Substitutions in a minibinder against the YwpF-like protein

The target is the YwpF-like protein: MKTFKAVRFQIVDGEQITEYELLDGIIINKENSGTGWLLEILISDIHYEQMKEYYDKQTLLDTRVVITRPSNDPALFDATIKYIERLDEQISVVFECHIYTLRQVYAERLLEQLIDEGLSGDELKTSFNRLMQSKPKLKDEKSNI

The starting binder is: GPTAAELLDFAENNPKLSKSSVEAFKKMVELTLKKQGRTFGSLSEFSDEHAAFLFALVLGDLL

The two are predicted to dock like this:
Amino acid sequence: MKTFKAVRFQIVDGEQITEYELLDGIIINKENSGTGWLLEILISDIHYEQMKEYYDKQTLLDTRVVITRPSNDPALFDATIKYIERLDEQISVVFECHIYTLRQVYAERLLEQLIDEGLSGDELKTSFNRLMQSKPKLKDEKSNI
Amino acid sequence: GPTAAELLDFAENNPKLSKSSVEAFKKMVELTLKKQGRTFGSLSEFSDEHAAFLFALVLGDLL
């Protein structure tokens, strides 16, 4: 297992991005079978009701974690809350996380592009499978296009 | 169920568990013992349920 400091944490909800000030944070790469990561954060108890709602509903969260140094690019995870502990004016929140690989990000963007181009059914499946092997450049994000 | 101290002792003495996996479990327990602006709580005050969850999440698939 590899253990790292988590220094910034964000939850993305549609167009809204909420940053949580970390009092402390640890992220663990289990390294076995690629099955996932574990994140524990220590944050203010003002966030308890929102975290409890996510836990009670088992909400799949779109998250960003900056690891080791504040200047690092965020790692992207799908996360679910597995445990919440109340500690006076603080809470500990434990997440089970699955990291987005570059392959998974590419696949999602490719699928969106093919759907936007009007492909469906067997044509969509055939084109997706072929392009996932050759991996051509996709249309980049452009403001105003 | 077992306490945090008993789970740590079990993990530290288990030959199936690597030093890095035991250290990861210890660090997660220690993060929760940490407080802002106060002394760390003792291990005897750690929630048994919390310890069992951390143990299962970190070490469960190695056993």

All structures and outcomes are computed rather than measured, with each effect drawn from a comparison of predicted interfaces.

The first mutant carries F46Q in the binder's helix 3, where Phe46 makes no steady contact with the target. Would it bind any differently from the starting design?

Result: Yes, it is predicted to bind more strongly, and F46Q is kept. Gln46 has no steady partner in this model either, so contacts do not explain the gain. A polar amide may suit the position better than an aromatic ring.

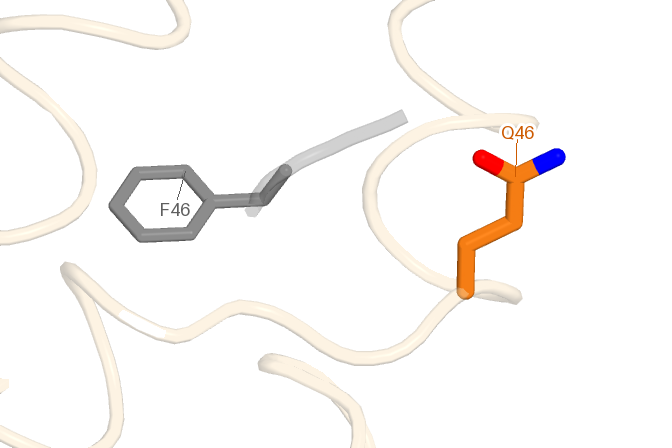
F46Q with the old binder overlaid on the new pose, the old side chain gray and the new orange; target residues, blue in close-ups, are too distant to appear. Dashes in these pictures mark polar contacts in a single prediction; a bond that most other predictions lack is treated as absent in the text.

In helix 2, the binder's Thr32 rests against the target's Leu87. How would you sum up the effect of T32V on binding?

Result: Predicted binding is greatly enhanced, and F46Q with T32V becomes the best design so far. Val32 still meets Leu87, and the binder's Lys35 now reaches the target's Gln90. Replacing a hydroxyl with a methyl preserves the branched shape and probably gives the leucine a better nonpolar partner.

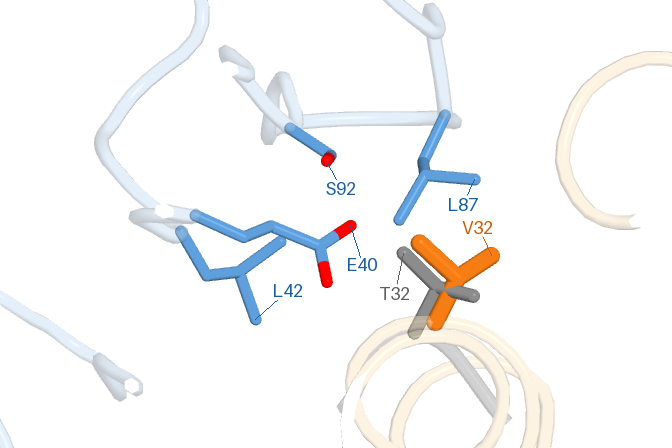
T32V beside target residues Glu40, Leu42, Leu87 and Ser92.

The binder's Ser47, in helix 3, has no lasting contact with the target. What does S47D do to affinity?

Result: It sharply lowers predicted affinity. Asp47 also lacks a partner, while the binder's Gln36 loses the target's Leu87 and its Lys27 gains the target's Thr3. Repulsion from the target's nearby Glu85 is one possible cause.

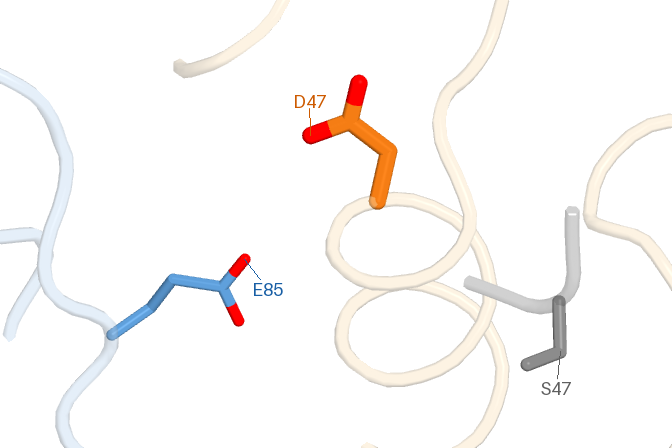
S47D, overlaid on the new pose, near the target's Glu85.

The binder's Leu31, in helix 2, lies across the target's Asp24, Gly25, Ile26 and Glu40. Its His50, in helix 3, hydrogen-bonds to Glu40 and touches the target's Tyr83 and Glu85. Would L31R with H50I bind differently from the best design so far?

Result: Yes, it is predicted to bind far more weakly. The binder cannot be placed reliably on the target. Both a nonpolar surface and a hydrogen-bonding group are replaced, and this mutant cannot separate their effects.

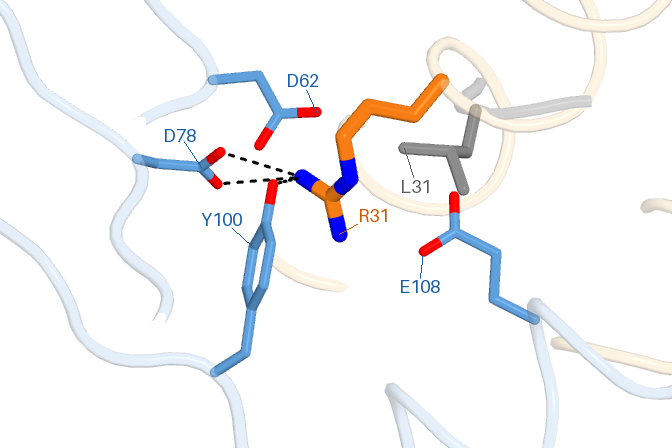
L31R, overlaid on the new pose, with target residues Asp62, Asp78, Tyr100 and Glu108.

Ser21, in the binder's helix 2, touches the target's Met1. What is the consequence of S21F for binding?

Result: Modelled binding is much reduced. Phe21 still touches Met1, and the binder's Leu31 gains the target's Leu42. However, the binder's Val58 loses the target's Leu38, and its Asp61 loses a salt bridge to the target's Lys30. The large ring may shift the binder enough to loosen helix 3.

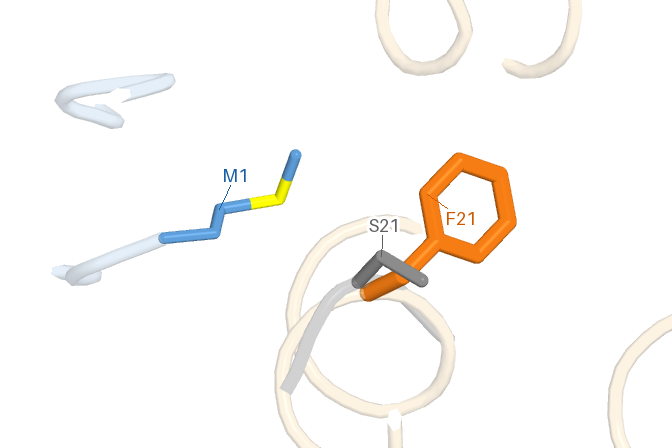
S21F beside the target's Met1.

The binder's Ala24, in helix 2, sits against the target's Met1 and Ile28. What does A24L do to affinity?

Result: Computed affinity falls steeply. Leu24 keeps both partners, but the binder's Ser20 and Ser21 lose Met1, and its Met28 loses the target's Ile26. Leucine probably props apart surfaces that alanine lets close.

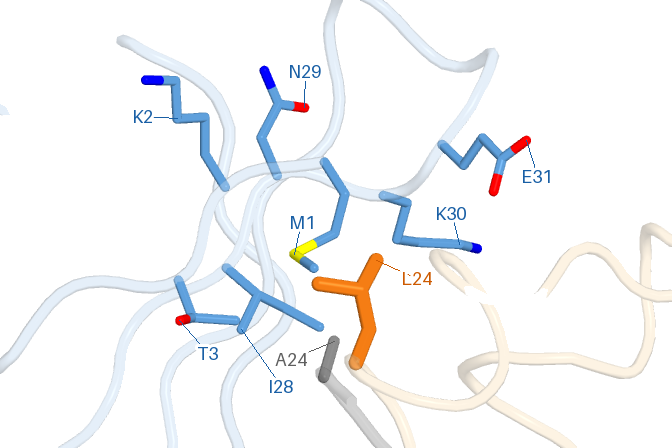
A24L among target residues including Met1, Thr3, Ile28 and Lys30.

In helix 3, the binder's Phe53 leans on the target's Lys82 and Tyr83, and its Asp61 pairs with the target's Lys30. Would F53D with D61G change binding?

Result: Yes, much weaker binding is expected, and no dependable arrangement emerges. Lost aromatic packing, the missing salt bridge and glycine's tendency to loosen helices could each contribute.

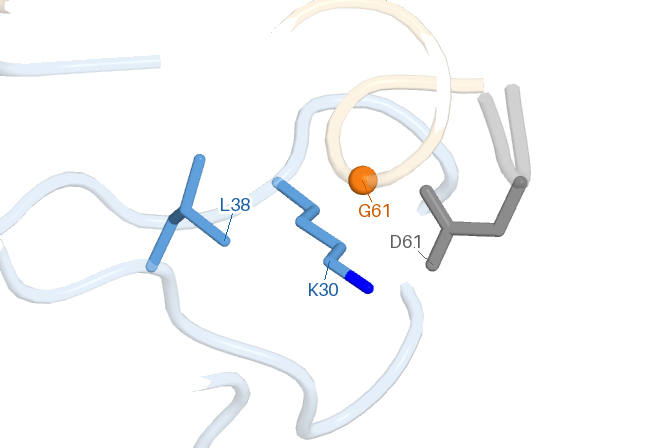
D61G, overlaid on the new pose, with the target's Lys30 and Leu38.

Met28, in the binder's helix 2, contacts Ile26, Ile28 and Glu40 on the target's strands. How does binding fare with M28Y?

Result: Predicted binding is greatly reduced, and the binder's position becomes uncertain. Flexible methionine can probably follow this surface in a way that a rigid tyrosine ring cannot.

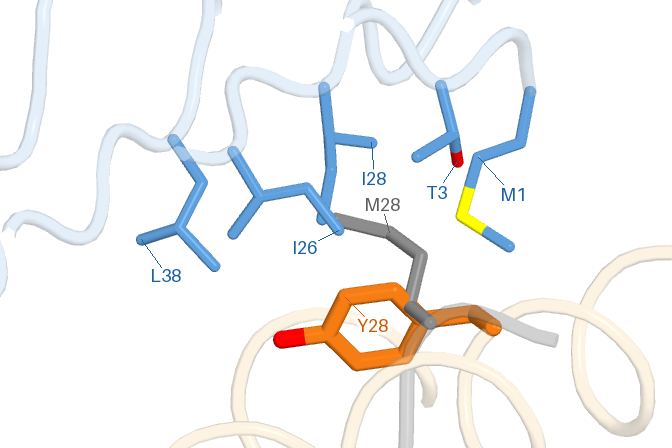
M28Y, overlaid on the new pose, with target residues including Ile26, Ile28 and Leu38.

H50I now comes alone, replacing the binder histidine that bonds to the target's Glu40 and touches its Tyr83 and Glu85. What does it do to affinity?

Result: It lowers predicted affinity greatly, leaving no trustworthy pose. H50I is therefore damaging even without L31R, plausibly because isoleucine's side chain cannot hydrogen-bond to this acidic patch.

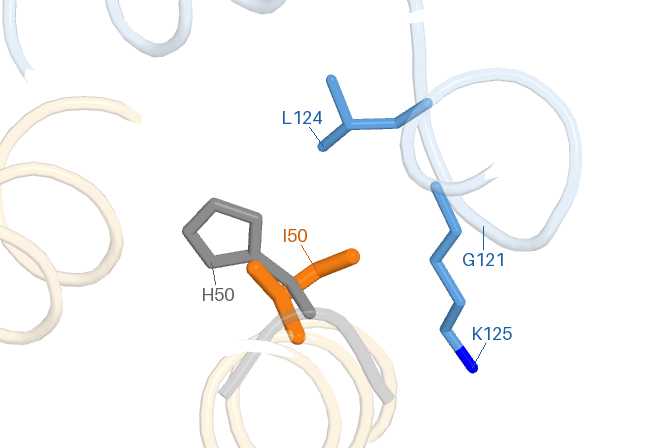
H50I, overlaid on the new pose, with target residues Gly121, Leu124 and Lys125.

The binder's Leu57, in helix 3, rests on the target's Leu38, and its backbone hydrogen-bonds to the target's Lys30. Would L57P bind differently from the best design so far?

Result: Yes, far more weakly in the prediction, which settles on no clear placement. Proline lacks the backbone amide hydrogen that a helix uses, so it probably distorts this stretch.

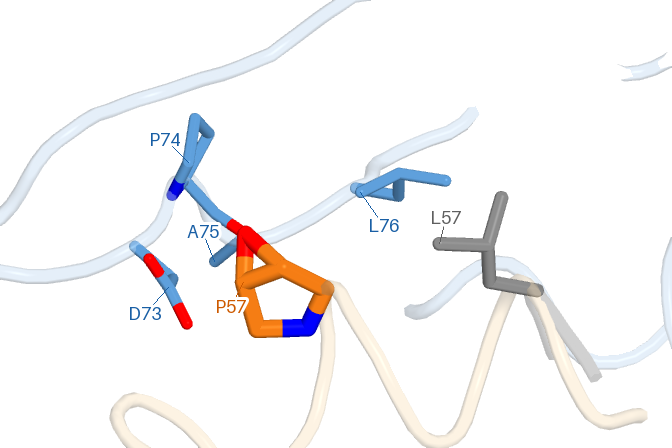
L57P, overlaid on the new pose, with target residues Asp73, Pro74, Ala75 and Leu76.

L31E replaces the binder leucine covering the target's Asp24, Gly25, Ile26 and Glu40. V58I replaces a helix 3 valine that touches the target's Met1 and Leu38 and bonds through its backbone to the target's Lys30. What is their combined consequence?

Result: Modelled binding is much reduced, with no reliable contacts to inspect. Glu31 may be repelled by the two target acids, though the bulkier Ile58 could also matter.

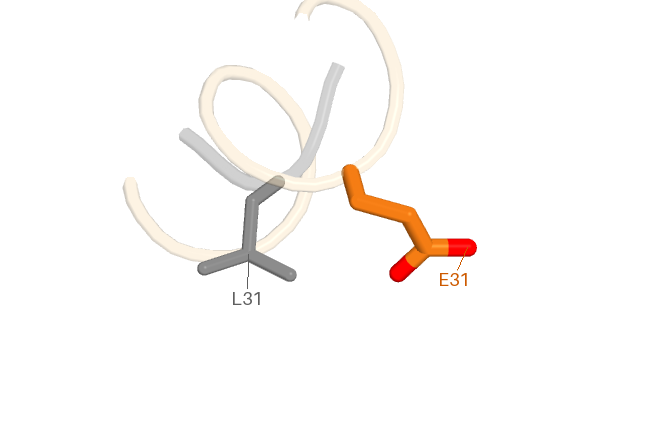
L31E, overlaid on the new pose, with no target residue near enough to show.

The binder's Gln36, in helix 2, touches the target's Leu87, while its His50 meets the target's Glu40, Tyr83 and Glu85. What do Q36A and H50K do to affinity?

Result: They lower predicted affinity substantially. Lys50 forms salt bridges with both glutamates, keeps Tyr83 and hydrogen-bonds to the target's Ser92, but Ala36 loses Leu87 and the binder's Met28 loses Glu40. The new bonds may not repay the cost of stripping water from lysine, although neither substitution is isolated here.

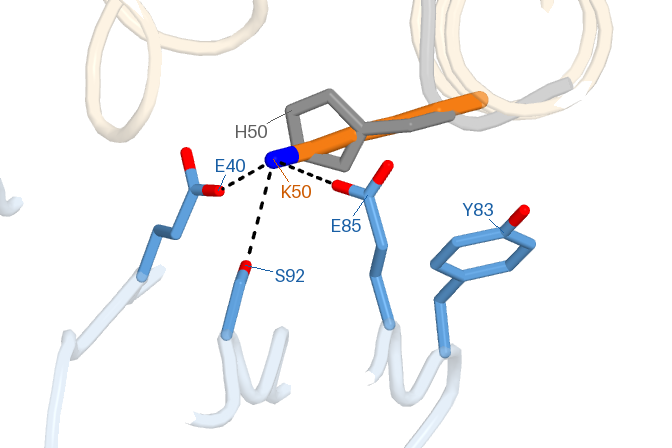
H50K among target residues Glu40, Tyr83, Glu85 and Ser92.

Near the end of helix 3, the binder's Val58 contacts the target's Met1, Leu38 and Lys30, and its Leu62 grazes the target's Met1 and Ser33. Would V58I with L62E alter binding?

Result: Yes, binding is predicted to be far weaker. Both new residues retain only Met1, Glu62 faintly, and the binder's Asp61 loses its salt bridge. The binder's Lys27 and Leu31 gain the target's Thr3 and Leu42, respectively, suggesting that the added bulk or charge tilts the binder toward helix 2.

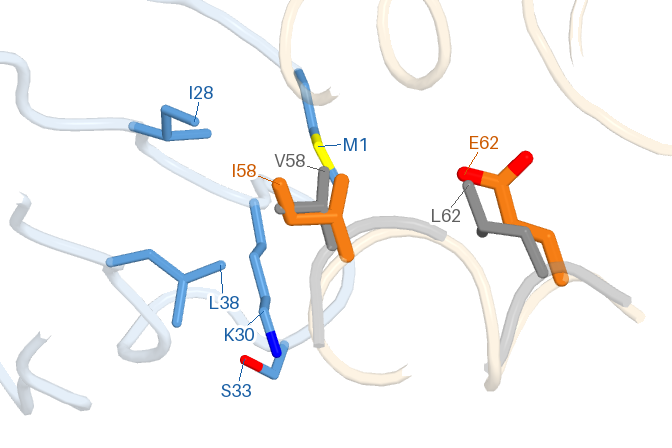
V58I and L62E with target residues including Met1, Lys30, Ser33 and Leu38.

The binder's Leu31 spans the target's Asp24 to Ile26 and Glu40, and neighbouring Val32 meets the target's Leu87. How would you summarise the effect of L31H with V32M?

Result: Computed binding is greatly reduced, and the docking is uncertain. A polar ring at 31, a longer chain at 32, or both may spoil the fit of helix 2.

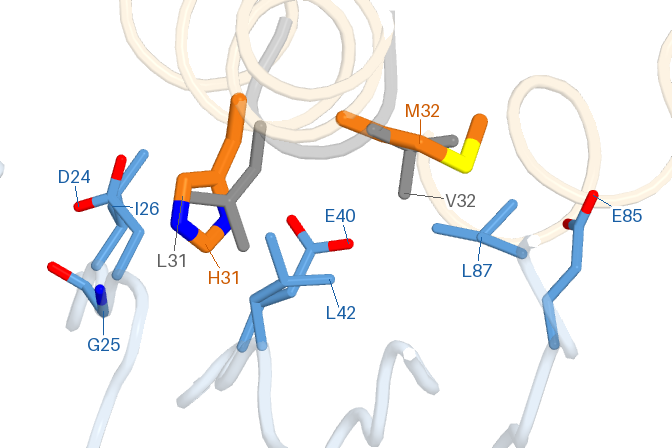
L31H and V32M with target residues including Asp24, Ile26, Glu40 and Leu87.

A24V adds two methyl groups to the binder alanine facing the target's Met1 and Ile28. What does it do to affinity?

Result: Predicted affinity drops sharply, and no convincing complex emerges. Taken with A24L, this suggests that the site has little room beyond alanine.

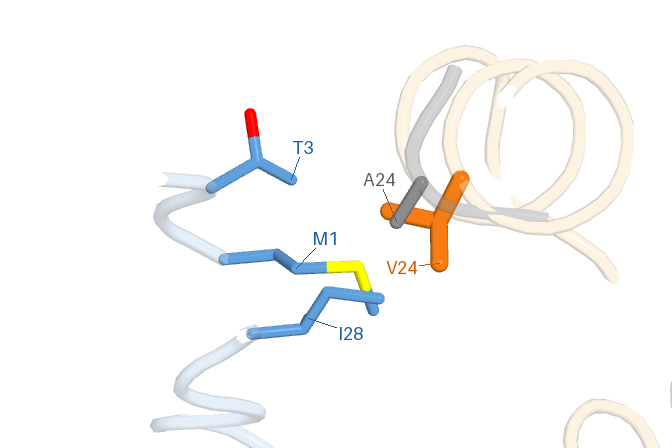
A24V beside target residues Met1, Thr3 and Ile28.

A24E changes that same alanine, while L31N changes the binder leucine over the target's Asp24 to Ile26 and Glu40. Would the pair bind differently from the best design so far?

Result: Yes, far weaker binding is predicted, without a well-defined pose. Two nonpolar contacts become polar, and glutamate may also crowd position 24, but their shares of the loss are unknown.

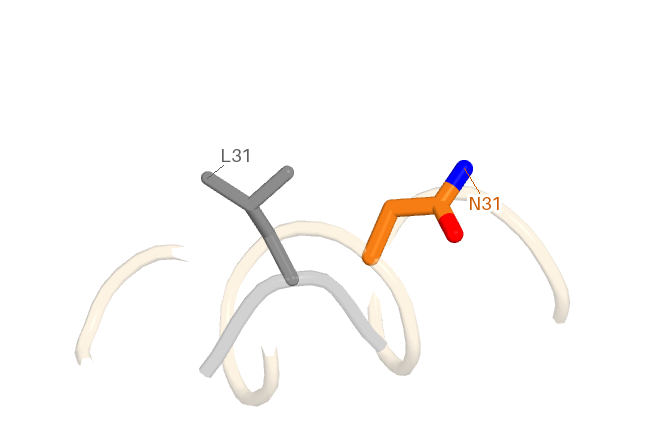
L31N, overlaid on the new pose, with no target residue within drawing range.

L31R returns at the binder position facing the target's Asp24 to Ile26 and Glu40. It comes with L57V, at the leucine contacting the target's Leu38 and Lys30. What follows for binding?

Result: Expected binding is much reduced, and the binder's placement is unresolved. Arginine may fit poorly despite the nearby acids, or the shorter valine may fail to reach Leu38.

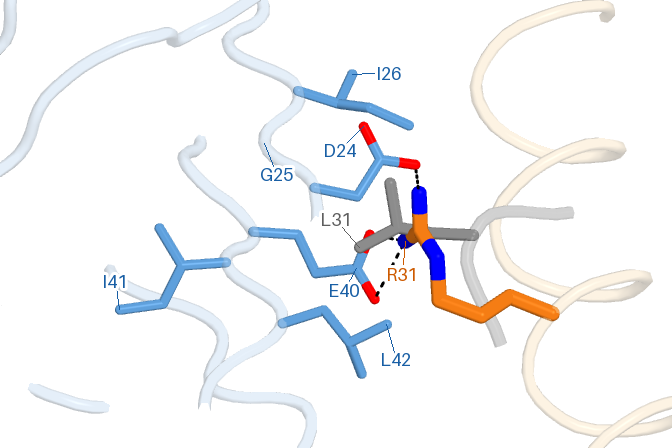
L31R with target residues including Asp24, Ile26, Glu40 and Leu42.

The binder's Lys27, in helix 2, lies against the target's Ile26, and its Asp61 forms the salt bridge with the target's Lys30. What do K27V and D61L do to affinity?

Result: They cut modelled affinity severely, leaving the pose in doubt. Leucine cannot form the salt bridge and valine lacks lysine's reach, so either could be responsible.

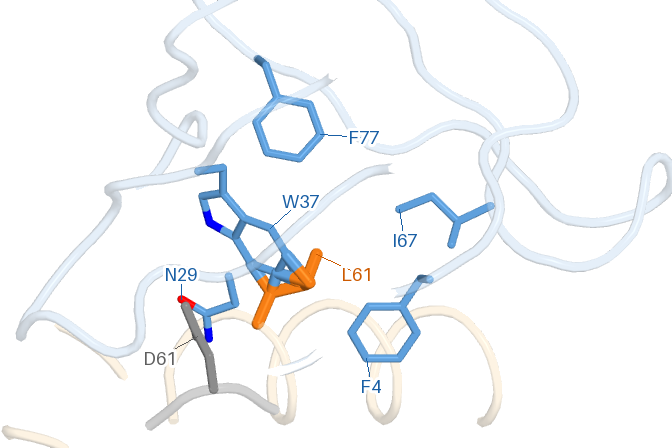
D61L, overlaid on the new pose, with target residues including Phe4, Asn29 and Trp37.

The binder's Gln36 touches the target's Leu87, and its Phe53 leans on the target's Lys82 and Tyr83. Would Q36A with F53V bind differently from the best design so far?

Result: Yes, it is predicted to bind more strongly, and both substitutions are kept. Ala36 only brushes Leu87, and Val53 retains Tyr83. The binder's Glu49 now also meets Tyr83, and its Leu57 reaches Lys82. Smaller side chains may let helix 3 settle closer, though neither substitution can be credited alone.

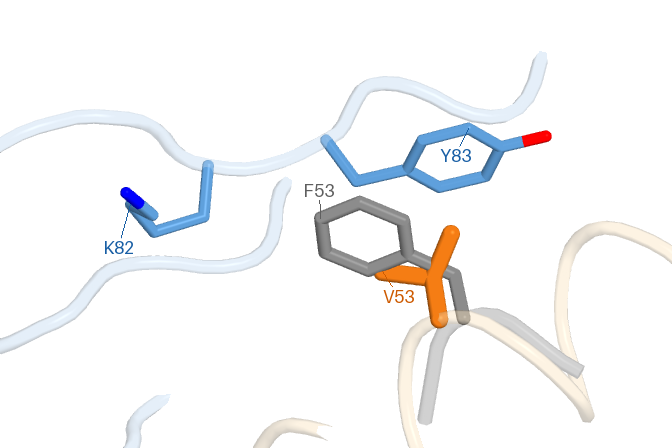
F53V beside the target's Lys82 and Tyr83.

The best design overall carries T32V, Q36A, F46Q and F53V, and is predicted to bind far more strongly than the start. Its sequence is: GPTAAELLDFAENNPKLSKSSVEAFKKMVELVLKKAGRTFGSLSEQSDEHAAVLFALVLGDLL

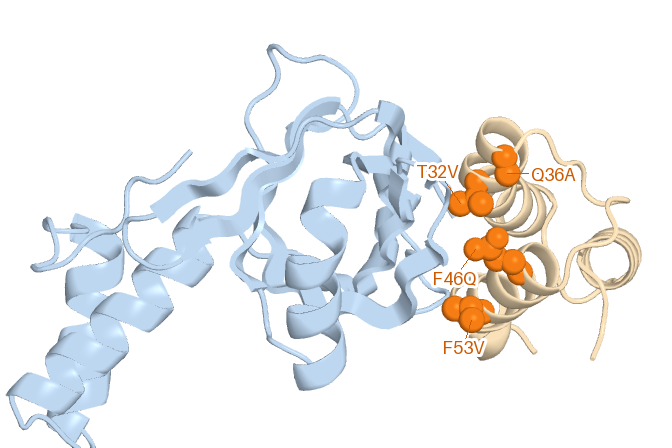
The final complex, with the target pale blue, the binder pale orange and side chains that differ from the start as orange spheres.

Against this target, the predictions favor a closely fitting, mostly nonpolar face on helix 2. In the confidently modelled final interface, the binder's small Ala24, flexible Met28 and aliphatic Leu31 cover the region around the target's Ile26 and Ile28, while its Val32 and Lys35 meet the target's Leu87. The binder's small Ser20 and Ser21 hold the target's Met1.

On helix 3, they favor polar partners for the target's charges: the binder's His50 for Glu40, its Asp61 for Lys30, and its Gln46, which in the final model hydrogen-bonds to the target's Glu85 and Arg86 backbone. Between these, the binder's aliphatic Val53, Leu54, Leu57 and Val58 cover the target's Tyr83, Val94 and Leu38.

The predictions argue against added bulk at binder positions 21 and 24, tyrosine at 28, aspartate at 47, isoleucine at 50 and proline at 57. They also discourage polar residues at 31, isoleucine at 58 and removal of Asp61, although that evidence comes only from paired substitutions.